A glycine set among three prolines marked a loop in the target, a DUF3775 domain-containing protein from Verrucomicrobiae, just ahead of a helix rich in charged residues. The binder was an antibody Fv, with VH and VL each numbered sequentially. Every structure and binding outcome described here was computed, and none was measured.

Target sequence: MDLPFKILNLEQIAEIGLLTDATRAHYARHSESGFHSADNQNDPGPPEAERKRNEAINDLSLEARQELIALYFFGRRIDRNPRYWNSDLRTALTQLNNPNVLDTDNLHDYLKLALKAFGITY

Starting Fv: VH: QVQLQESGAEVMKPGASVKISCKATGYDFTSGYLEWMKQRPGGGLEYIGEIKPKNGSTYYNEKFKGKATFTADTSSNTAYMQLSSLTSEDSAVYYCARSNGAFDYWGQGTTLTVSS VL: DIELTQSPATLSVTPGDSVSLSCRASQSVINLLHWYQQKSHEPPRLLIKYISLRTSGIPSRFSGSGSGTDFTLSINSVETEDFGMYFCGQSYRLPYTFGGGTKLEIK

This is the structural model for those sequences.
């Protein structure tokens, strides 16, 4: 199946997604280690995965960022019919300046759902 | 295609400085990071640090602070590493690599020999 | 710093054998563990990223597995071009670190 997006590529999507998963796992682990956290005050700050995820998103061109946001909106749909893709692109255009548009904890899950609906797995 | 071309082998005397270049082609040089590694003969890989060419920000492994200095020139798509106050312990092959989550493309390596 | 310990240091095998290379981390690196191949007089080459994802052009006889602190690179039916050094590397925390390597050599 042809890719619905023109500027964003699968390598960028995969990297952002995997960095998102690592970031989520880091914070889940620290939340679950409460008794160890009380005894270990040397836990470092956010992992490099979080910094690199944020930079990978911020380094995207405006067109690629629009496509990422559109994939996110599309992936959140209950009915992920490819006919809605252009509508999601138009909605994403209105959100380019919204720093909170993406649910970064679950971003990779939504990206995978979106790509699956286009017949793409990675 | 993505390529990283490093400058040629260097033979230097102790106390000197050397500047190794890493020219990038085939991708957007301002996207992501360039990483620098050291490998002694028969030894493992040692991470020196990184530079983000877009804004010049750097990280140096503590072992290399004061030894290595990174710069990048976005007009020529070239990153540089300067090694100062050379000793025989600096004799190694030095690699640059592009970082995209992992180190997915590597330069061919620059052999540095420091001898009196 | 996160230490990566590879074992064994050397694996001597005959082409056609299947092998497993171990990498253990001193603390969890979650899924930010990668495998590199280095042949004599060549730069390292990324084989597998994020534990198990083969990079483009890497034959399916290479596979990765593991989680957290214990990781394995498997080579099913070693071919003559597979001999060389194998390194694991982590990108979870700065400074990034590499294992000491496993040399895969012909018996």
């Amino acid at each position: 199946m042809d890719l619905p997006f023109k500027i964003l590529n699968l390598e960028q999507i995969a990297e952002i997604g995997l960095l998102t998963d690592a970031t989520r796992a880091h914070y889940a682990r620290h939340s679950e280690s409460g008794f160890h956290s009380a005894d270990n005050q040397n836990d470092p700050g956010p992992p490099e995965a979080e910094r690199k995820r944020n930079e990978a998103i911020n380094d995207l061109s405006l067109e690629a960022r629009q496509e990422l946001i559109a994939l996110y909106f599309f992936g959140r749909r209950i009915d992920r019919n490819p006919r809605y893709w252009n509508s999601d692109l138009r909605t994403a255009l209105t959100q380019l300046n919204n720093p909170n548009v993406l649910d970064t904890d679950n971003l990779h899950d939504y990206l995978k759902l979106a790509l699956k609906a286009f017949g793409i797995t990675y | 295609q993505v390529q990283l071309q490093e400058s040629g082998a260097e033979v230097m005397k102790p106390g000197a400085s050397v500047k190794i270049s890493c020219k990038a082609t085939g991708y957007d040089f301002t996207s992501g990071y360039l990483e620098w590694m050291k490998q002694r003969p028969g030894g493992g890989l040692e991470y020196i640090g990184e530079i983000k060419p877009k804004n010049g920000s750097t990280y140096y492994n503590e072992k290399f602070k004061g030894k290595a200095t990174f710069t990048a020139d976005t007009s020529s798509n070239t990153a540089y590493m300067q090694l100062s106050s050379l000793t025989s312990e600096d004799s190694a092959v030095y690699y640059c690599a592009r970082s995209n989550g992992a180190f997915d493309y590597w330069g061919q390596g620059t052999t540095l020999t420091v001898s009196s | 710093d996160i230490e990566l310990t590879q074992s064994p240091a050397t694996l001597s095998v005959t082409p056609g054998d299947s092998v497993s290379l171990s990498c253990r981390a001193s603390q969890s690196v979650i899924n930010l563990l990668h495998w590199y191949q280095q042949k004599s007089h060549e730069p390292p080459r990324l084989l597998i990223k994020y534990i198990s994802l083969r990079t483009s052009g890497i034959p399916s006889r290479f596979s990765g597995s593991g989680s957290g602190t214990d990781f394995t690179l498997s080579i099913n039916s070693v071919e003559t071009e597979d001999f060389g050094m194998y390194f694991c590397g982590q990108s979870y925390r700065l400074p990034y670190t590499f294992g000491g390597g496993t040399k895969l050599e012909i018996k």

The starting Fv, which had no reliable modelled pose, was the first incumbent, the best design so far. Each variant was built on the current incumbent and compared with it.

## Variant 1

For VL R93L, in CDR-L3, the predicted binding outlook was negative. The substitution exchanged a positive charge for a hydrophobic side chain, but neither form docked reliably, so contacts could not explain the decline.

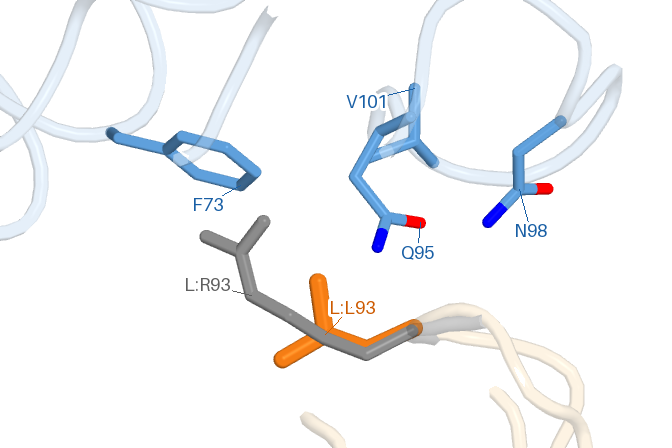
VL R93L near target F73, Q95, N98 and V101, with the earlier binder superposed on the new pose (old side chain gray, new orange, target residues blue). Only one of the repeated predictions is pictured each time, with dashes for its possible hydrogen bonds; the discussion ignores those that don't recur across predictions.

## Variant 2

VH Y33F (CDR-H1) together with VH K54E (CDR-H2) gave poorer predicted binding. One removed a hydroxyl and the other reversed a charge. The pose remained uncertain, and their effects could not be separated.

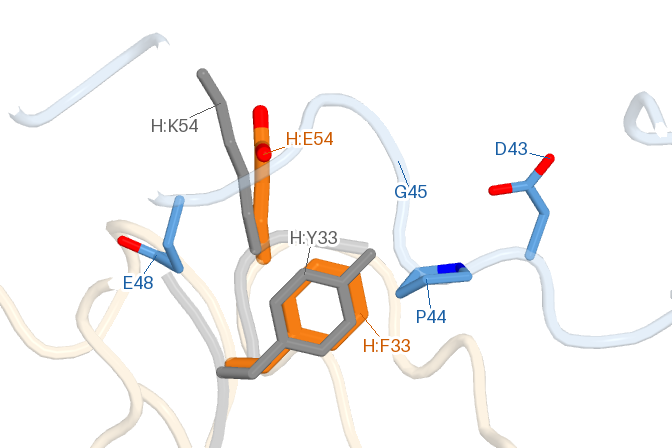
VH Y33F and K54E near target D43, P44, G45 and E48, with the earlier binder superposed on the new pose.

## Variant 3

VL I30R, in CDR-L1, was expected to weaken the complex. A long cationic side chain replaced a compact hydrophobic one, again with no dependable pose to interpret.

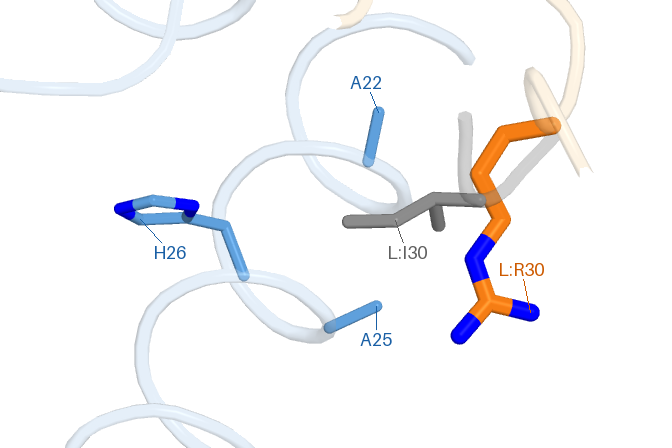
VL I30R with target A22, A25 and H26.

## Variant 4

The VH G101N form, altered in CDR-H3, was predicted to bind better than the incumbent. A credible pose emerged, with VH N101 resting against target L19. Asparagine offers contact surface that glycine lacks and restricts backbone flexibility, either of which may have helped settle the loop. This variant became the incumbent.

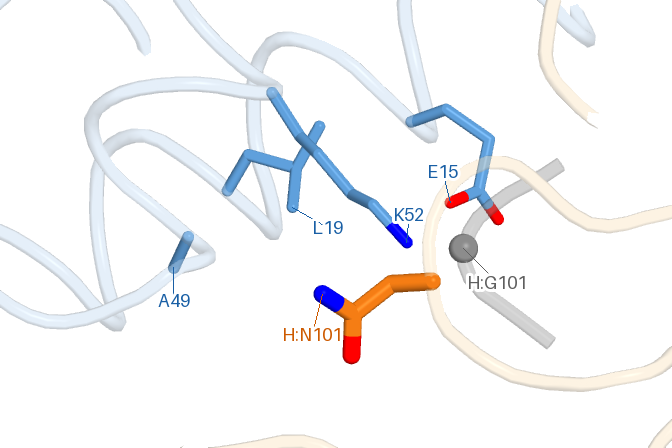
VH G101N with target E15, L19, A49 and K52.

## Variant 5

Carrying VH E50R (CDR-H2) and VH N100K (CDR-H3), the modelled complex appeared about as stable as the incumbent, but the pose was different. VH E50 had formed salt bridges with target R51 and K52, whereas the arginine only grazed target N97 and P99. VH N100 had lain against target E15, whereas the lysine paired with target E50, close to the like charge of target R53. The tie therefore did not show that the original site tolerated either substitution, and neither was kept.

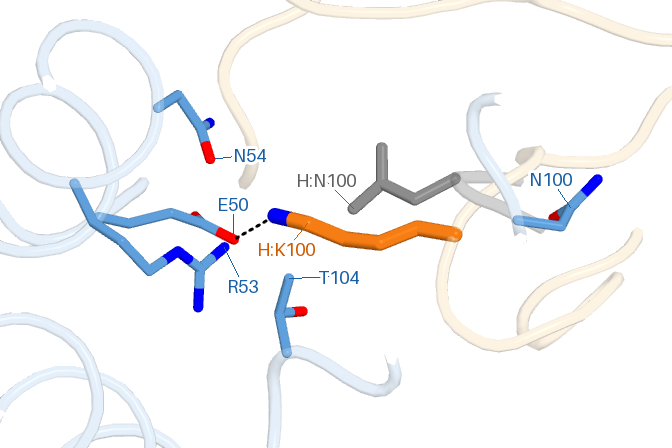
VH N100K near target E50, R53, N54, N100 and T104, with the earlier binder superposed on the new pose.

## Variant 6

For VH E50I, the predicted outlook was strongly negative. Isoleucine could not replace the glutamate's salt bridges to target R51 and K52, and no reliable pose remained. These two basic residues probably needed an acidic partner.

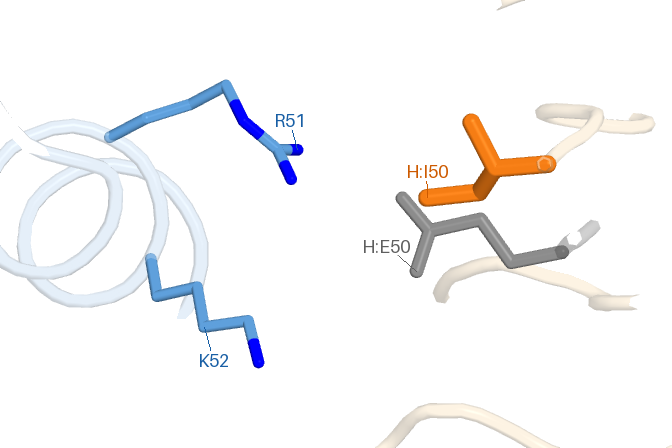
VH E50I with target R51 and K52.

## Variant 7

VH S99Y (CDR-H3) together with VL T55S (CDR-L2) gave greatly improved predicted binding. The serine at VH 99 had only brushed target K52, while the tyrosine lay against both target L19 and K52. An aromatic ring suits a leucine and the aliphatic stem of a lysine. VL 55 made no lasting target contact in either form, so the tyrosine was the likelier cause, although neither substitution was tested alone.

Elsewhere, VH Y33 gained packing on target E55, and VH N101 gained a hydrogen bond to the backbone of target E15. VL I30 lost contact with target H26, and VH E50 came near the like-charged target E48. Both substitutions were carried into the new incumbent.

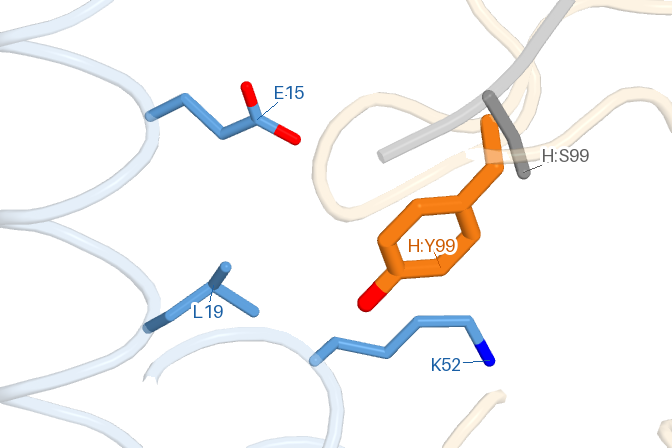
VH S99Y with target E15, L19 and K52.

## Variant 8

VL V29D, in CDR-L1, was expected to weaken the complex. The valine had made no persistent target contact, and the aspartate packed against target R29 and formed a salt bridge with it. VL N31 also reached target A22, and VL K49 reached target L18. However, VL I30 came away from target A25 and R29, and VH Y99 from target L19. The lost packing apparently outweighed the new contacts.

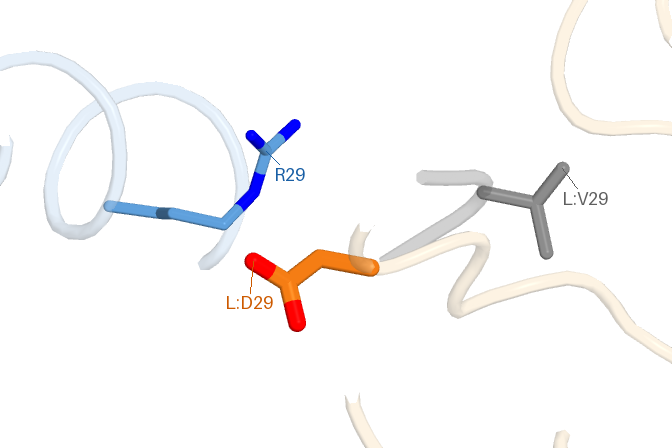
VL V29D with target R29, with the earlier binder superposed on the new pose.

## Variant 9

The VH E50Y form was predicted to bind far worse than the incumbent. It removed the charge near target E48, but also the salt bridges to target R51 and K52, and the Fv no longer docked reliably. As with isoleucine, a neutral side chain seemed unable to serve this basic pair.

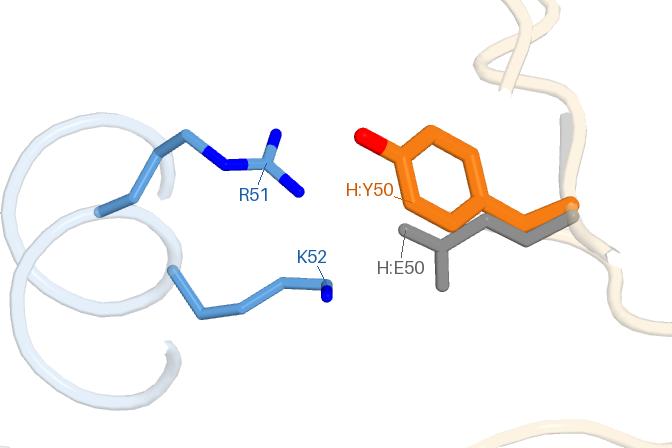
VH E50Y with target R51 and K52, with the variant superposed on the earlier pose.

## Variant 10

Carrying VL Y92E, in CDR-L3, the modelled complex appeared far less stable. The tyrosine had hydrogen-bonded to target H26, packed on target H26 and P47, and made a backbone-to-backbone hydrogen bond with target E48. Glutamate kept all of these except the packing on the histidine, suggesting that the ring mattered.

The interface also shifted. VH K54 lost its packing and backbone hydrogen bond at target D59, and VH Y99 left target L19. New contacts from VH E35, N100 and N101, to target K52, E11 and E15 respectively, evidently did not compensate.

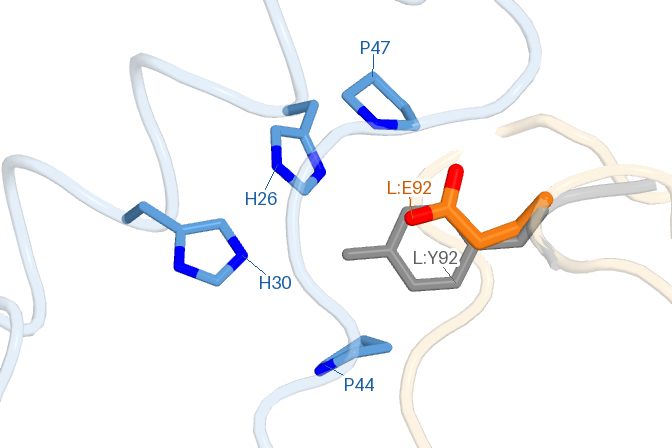
VL Y92E with target H26, H30, P44 and P47.

## Variant 11

For VH Y33R, the predicted outlook was strongly negative. The tyrosine had hydrogen-bonded to target R51 and E55 and packed against target K52 and E55. With arginine, the pose became unreliable, plausibly because the ring was gone and a positive charge now lay beside two basic target residues.

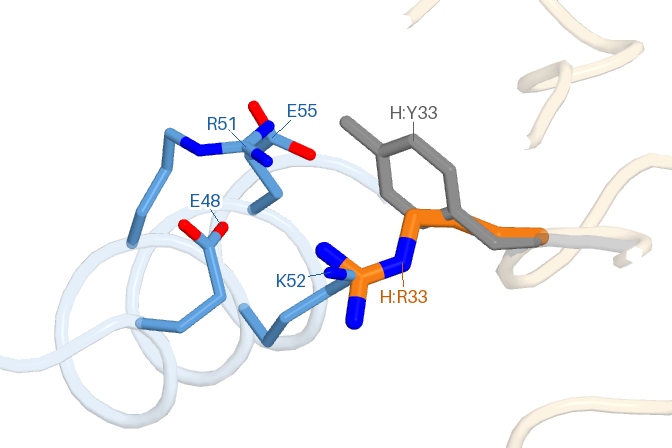
VH Y33R with target E48, R51, K52 and E55, with the variant superposed on the earlier pose.

## Variant 12

VH K54S gave much poorer predicted binding. The lysine had engaged target D59 through a salt bridge, packing and a hydrogen bond to its backbone. Serine left no dependable pose, probably because it lacked both the reach and the charge.

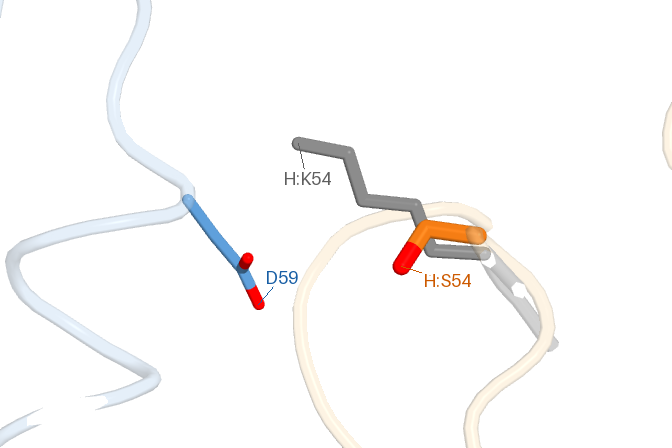
VH K54S with target D59.

## Variant 13

VH N100I was expected to weaken the complex greatly. The asparagine had rested on target E15, and the isoleucine touched both target E11 and E15. VL I30 regained target H26, and VH E50 no longer lay near target E48, but VH Y33 lost its packing on target E55 and VH Y99 its packing on target L19. A branched hydrophobic side chain may have been a poor match for two carboxylates and disturbed the neighbouring tyrosine.

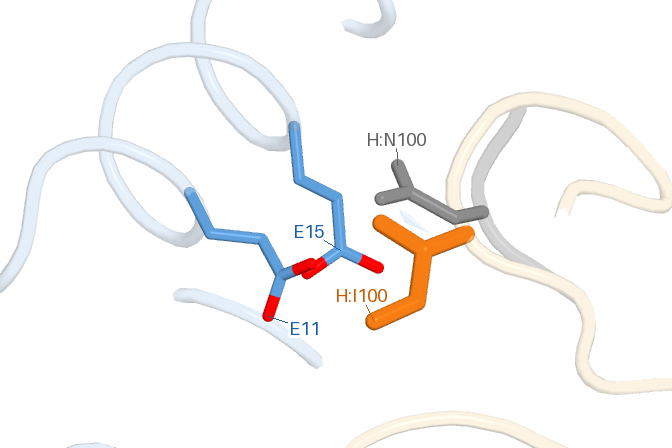
VH N100I with target E11 and E15.

## Variant 14

The VL Y92F form was predicted to bind far worse than the incumbent. Only the hydroxyl was removed, yet no credible pose survived, which implicated the hydrogen bond to target H26. Taken with the glutamate result, this suggested that the position needed both a ring and a polar tip.

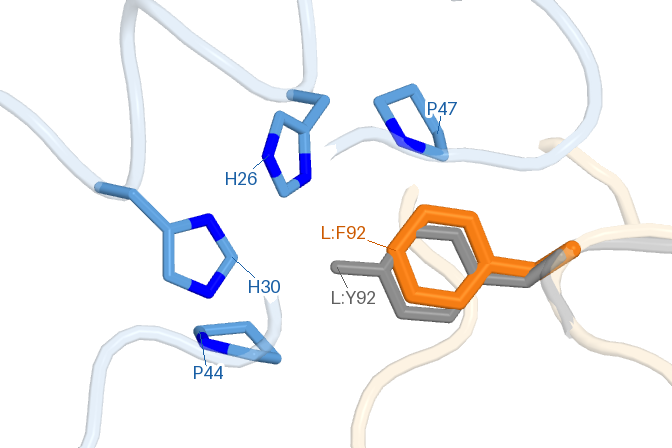
VL Y92F with target H26, H30, P44 and P47, with the variant superposed on the earlier pose.

## Variant 15

Carrying VL Y92P, the modelled complex appeared far less stable, and its pose was uncertain. Proline lacks the aromatic ring and hydroxyl that had met target H26. It also has no backbone NH and may have distorted the loop where it bonded to target E48.

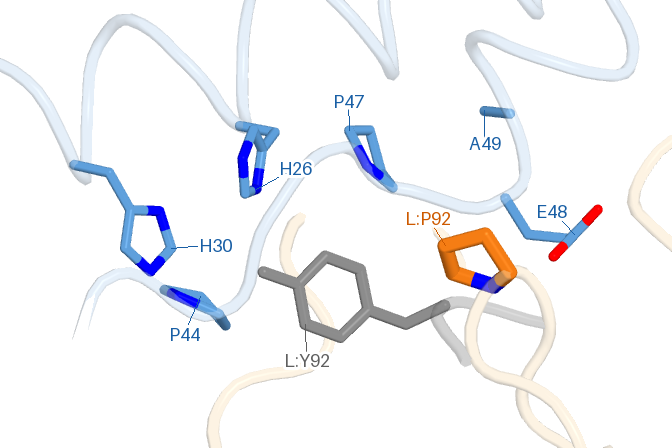
VL Y92P with target H26, H30, P44, P47, E48 and A49, with the variant superposed on the earlier pose.

## Variant 16

For VL V29D combined with VL Y92E, the predicted outlook was strongly negative. The aspartate again packed and paired with target R29, but the glutamate made only glancing contact with target E48 and A49, keeping none of the tyrosine's hydrogen bonds or packing. VH K54, Y99 and N100 lost packing on target D59, L19 and E15 respectively, while VH N101 gained target E15 and VL K49 gained target L18. Two substitutions that were unfavourable alone did not rescue each other.

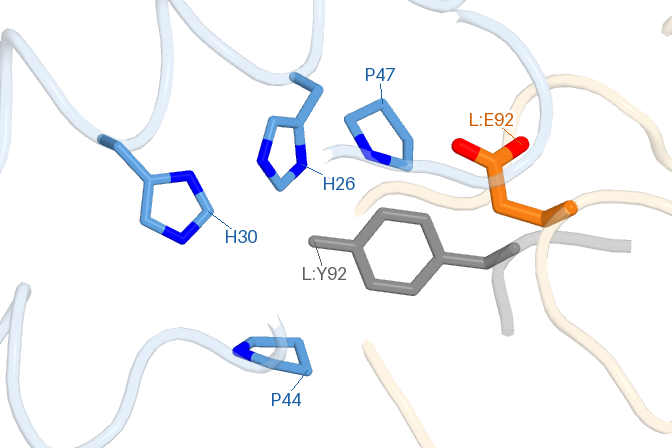
VL Y92E with target H26, H30, P44 and P47.

## Final design and site preferences

The best design was variant 7, carrying VH S99Y, VH G101N and VL T55S. It was predicted to bind far better than the starting Fv, with moderate confidence in the modelled interface.

Final Fv: VH: QVQLQESGAEVMKPGASVKISCKATGYDFTSGYLEWMKQRPGGGLEYIGEIKPKNGSTYYNEKFKGKATFTADTSSNTAYMQLSSLTSEDSAVYYCARYNNAFDYWGQGTTLTVSS VL: DIELTQSPATLSVTPGDSVSLSCRASQSVINLLHWYQQKSHEPPRLLIKYISLRSSGIPSRFSGSGSGTDFTLSINSVETEDFGMYFCGQSYRLPYTFGGGTKLEIK

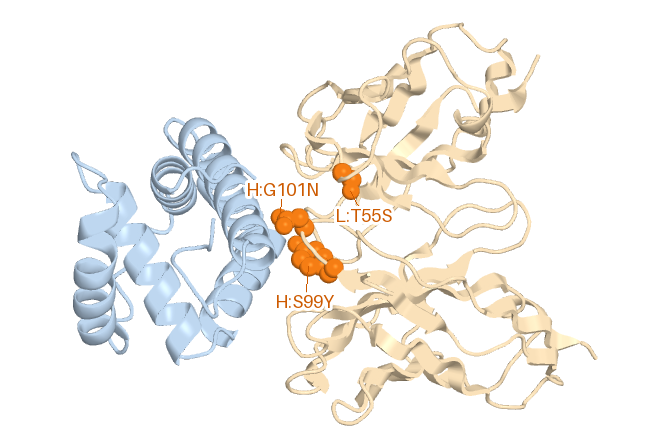
The whole final complex, with the target pale blue, the binder pale orange and side chains that differ from the start as orange spheres.

Along the charged helix, the predictions favoured complementary charges: an acid at VH 50 for target R51 and K52, and a long basic side chain at VH 54 for target D59. Tyrosine suited VH 33, where it both packed and hydrogen-bonded. At VL 92, facing target H26 and P47, tyrosine was preferred over every replacement tried.

Around target E15, L18 and L19, the models favoured a small polar residue at VH 100, asparagine over glycine at VH 101 and, probably, tyrosine at VH 99. That tyrosine's contact with target L19 was lost in every weaker descendant of variant 7 that retained a pose.

Other modelled contacts were not varied in the final design. VH K52 paired with target E55 and D59, and VH R98 with target E11. VL I30, L32, Y50 and L53 covered the helical face from target L18 to R29. VL R93 hydrogen-bonded to the backbone of the proline-rich loop, and VL L94 and Y96 packed on target E48.

The predictions argued against neutralising VH 50 or 54, placing arginine at VH 33 or isoleucine at VH 100, removing the ring or hydroxyl at VL 92, and adding a salt bridge at VL 29 at the cost of existing packing.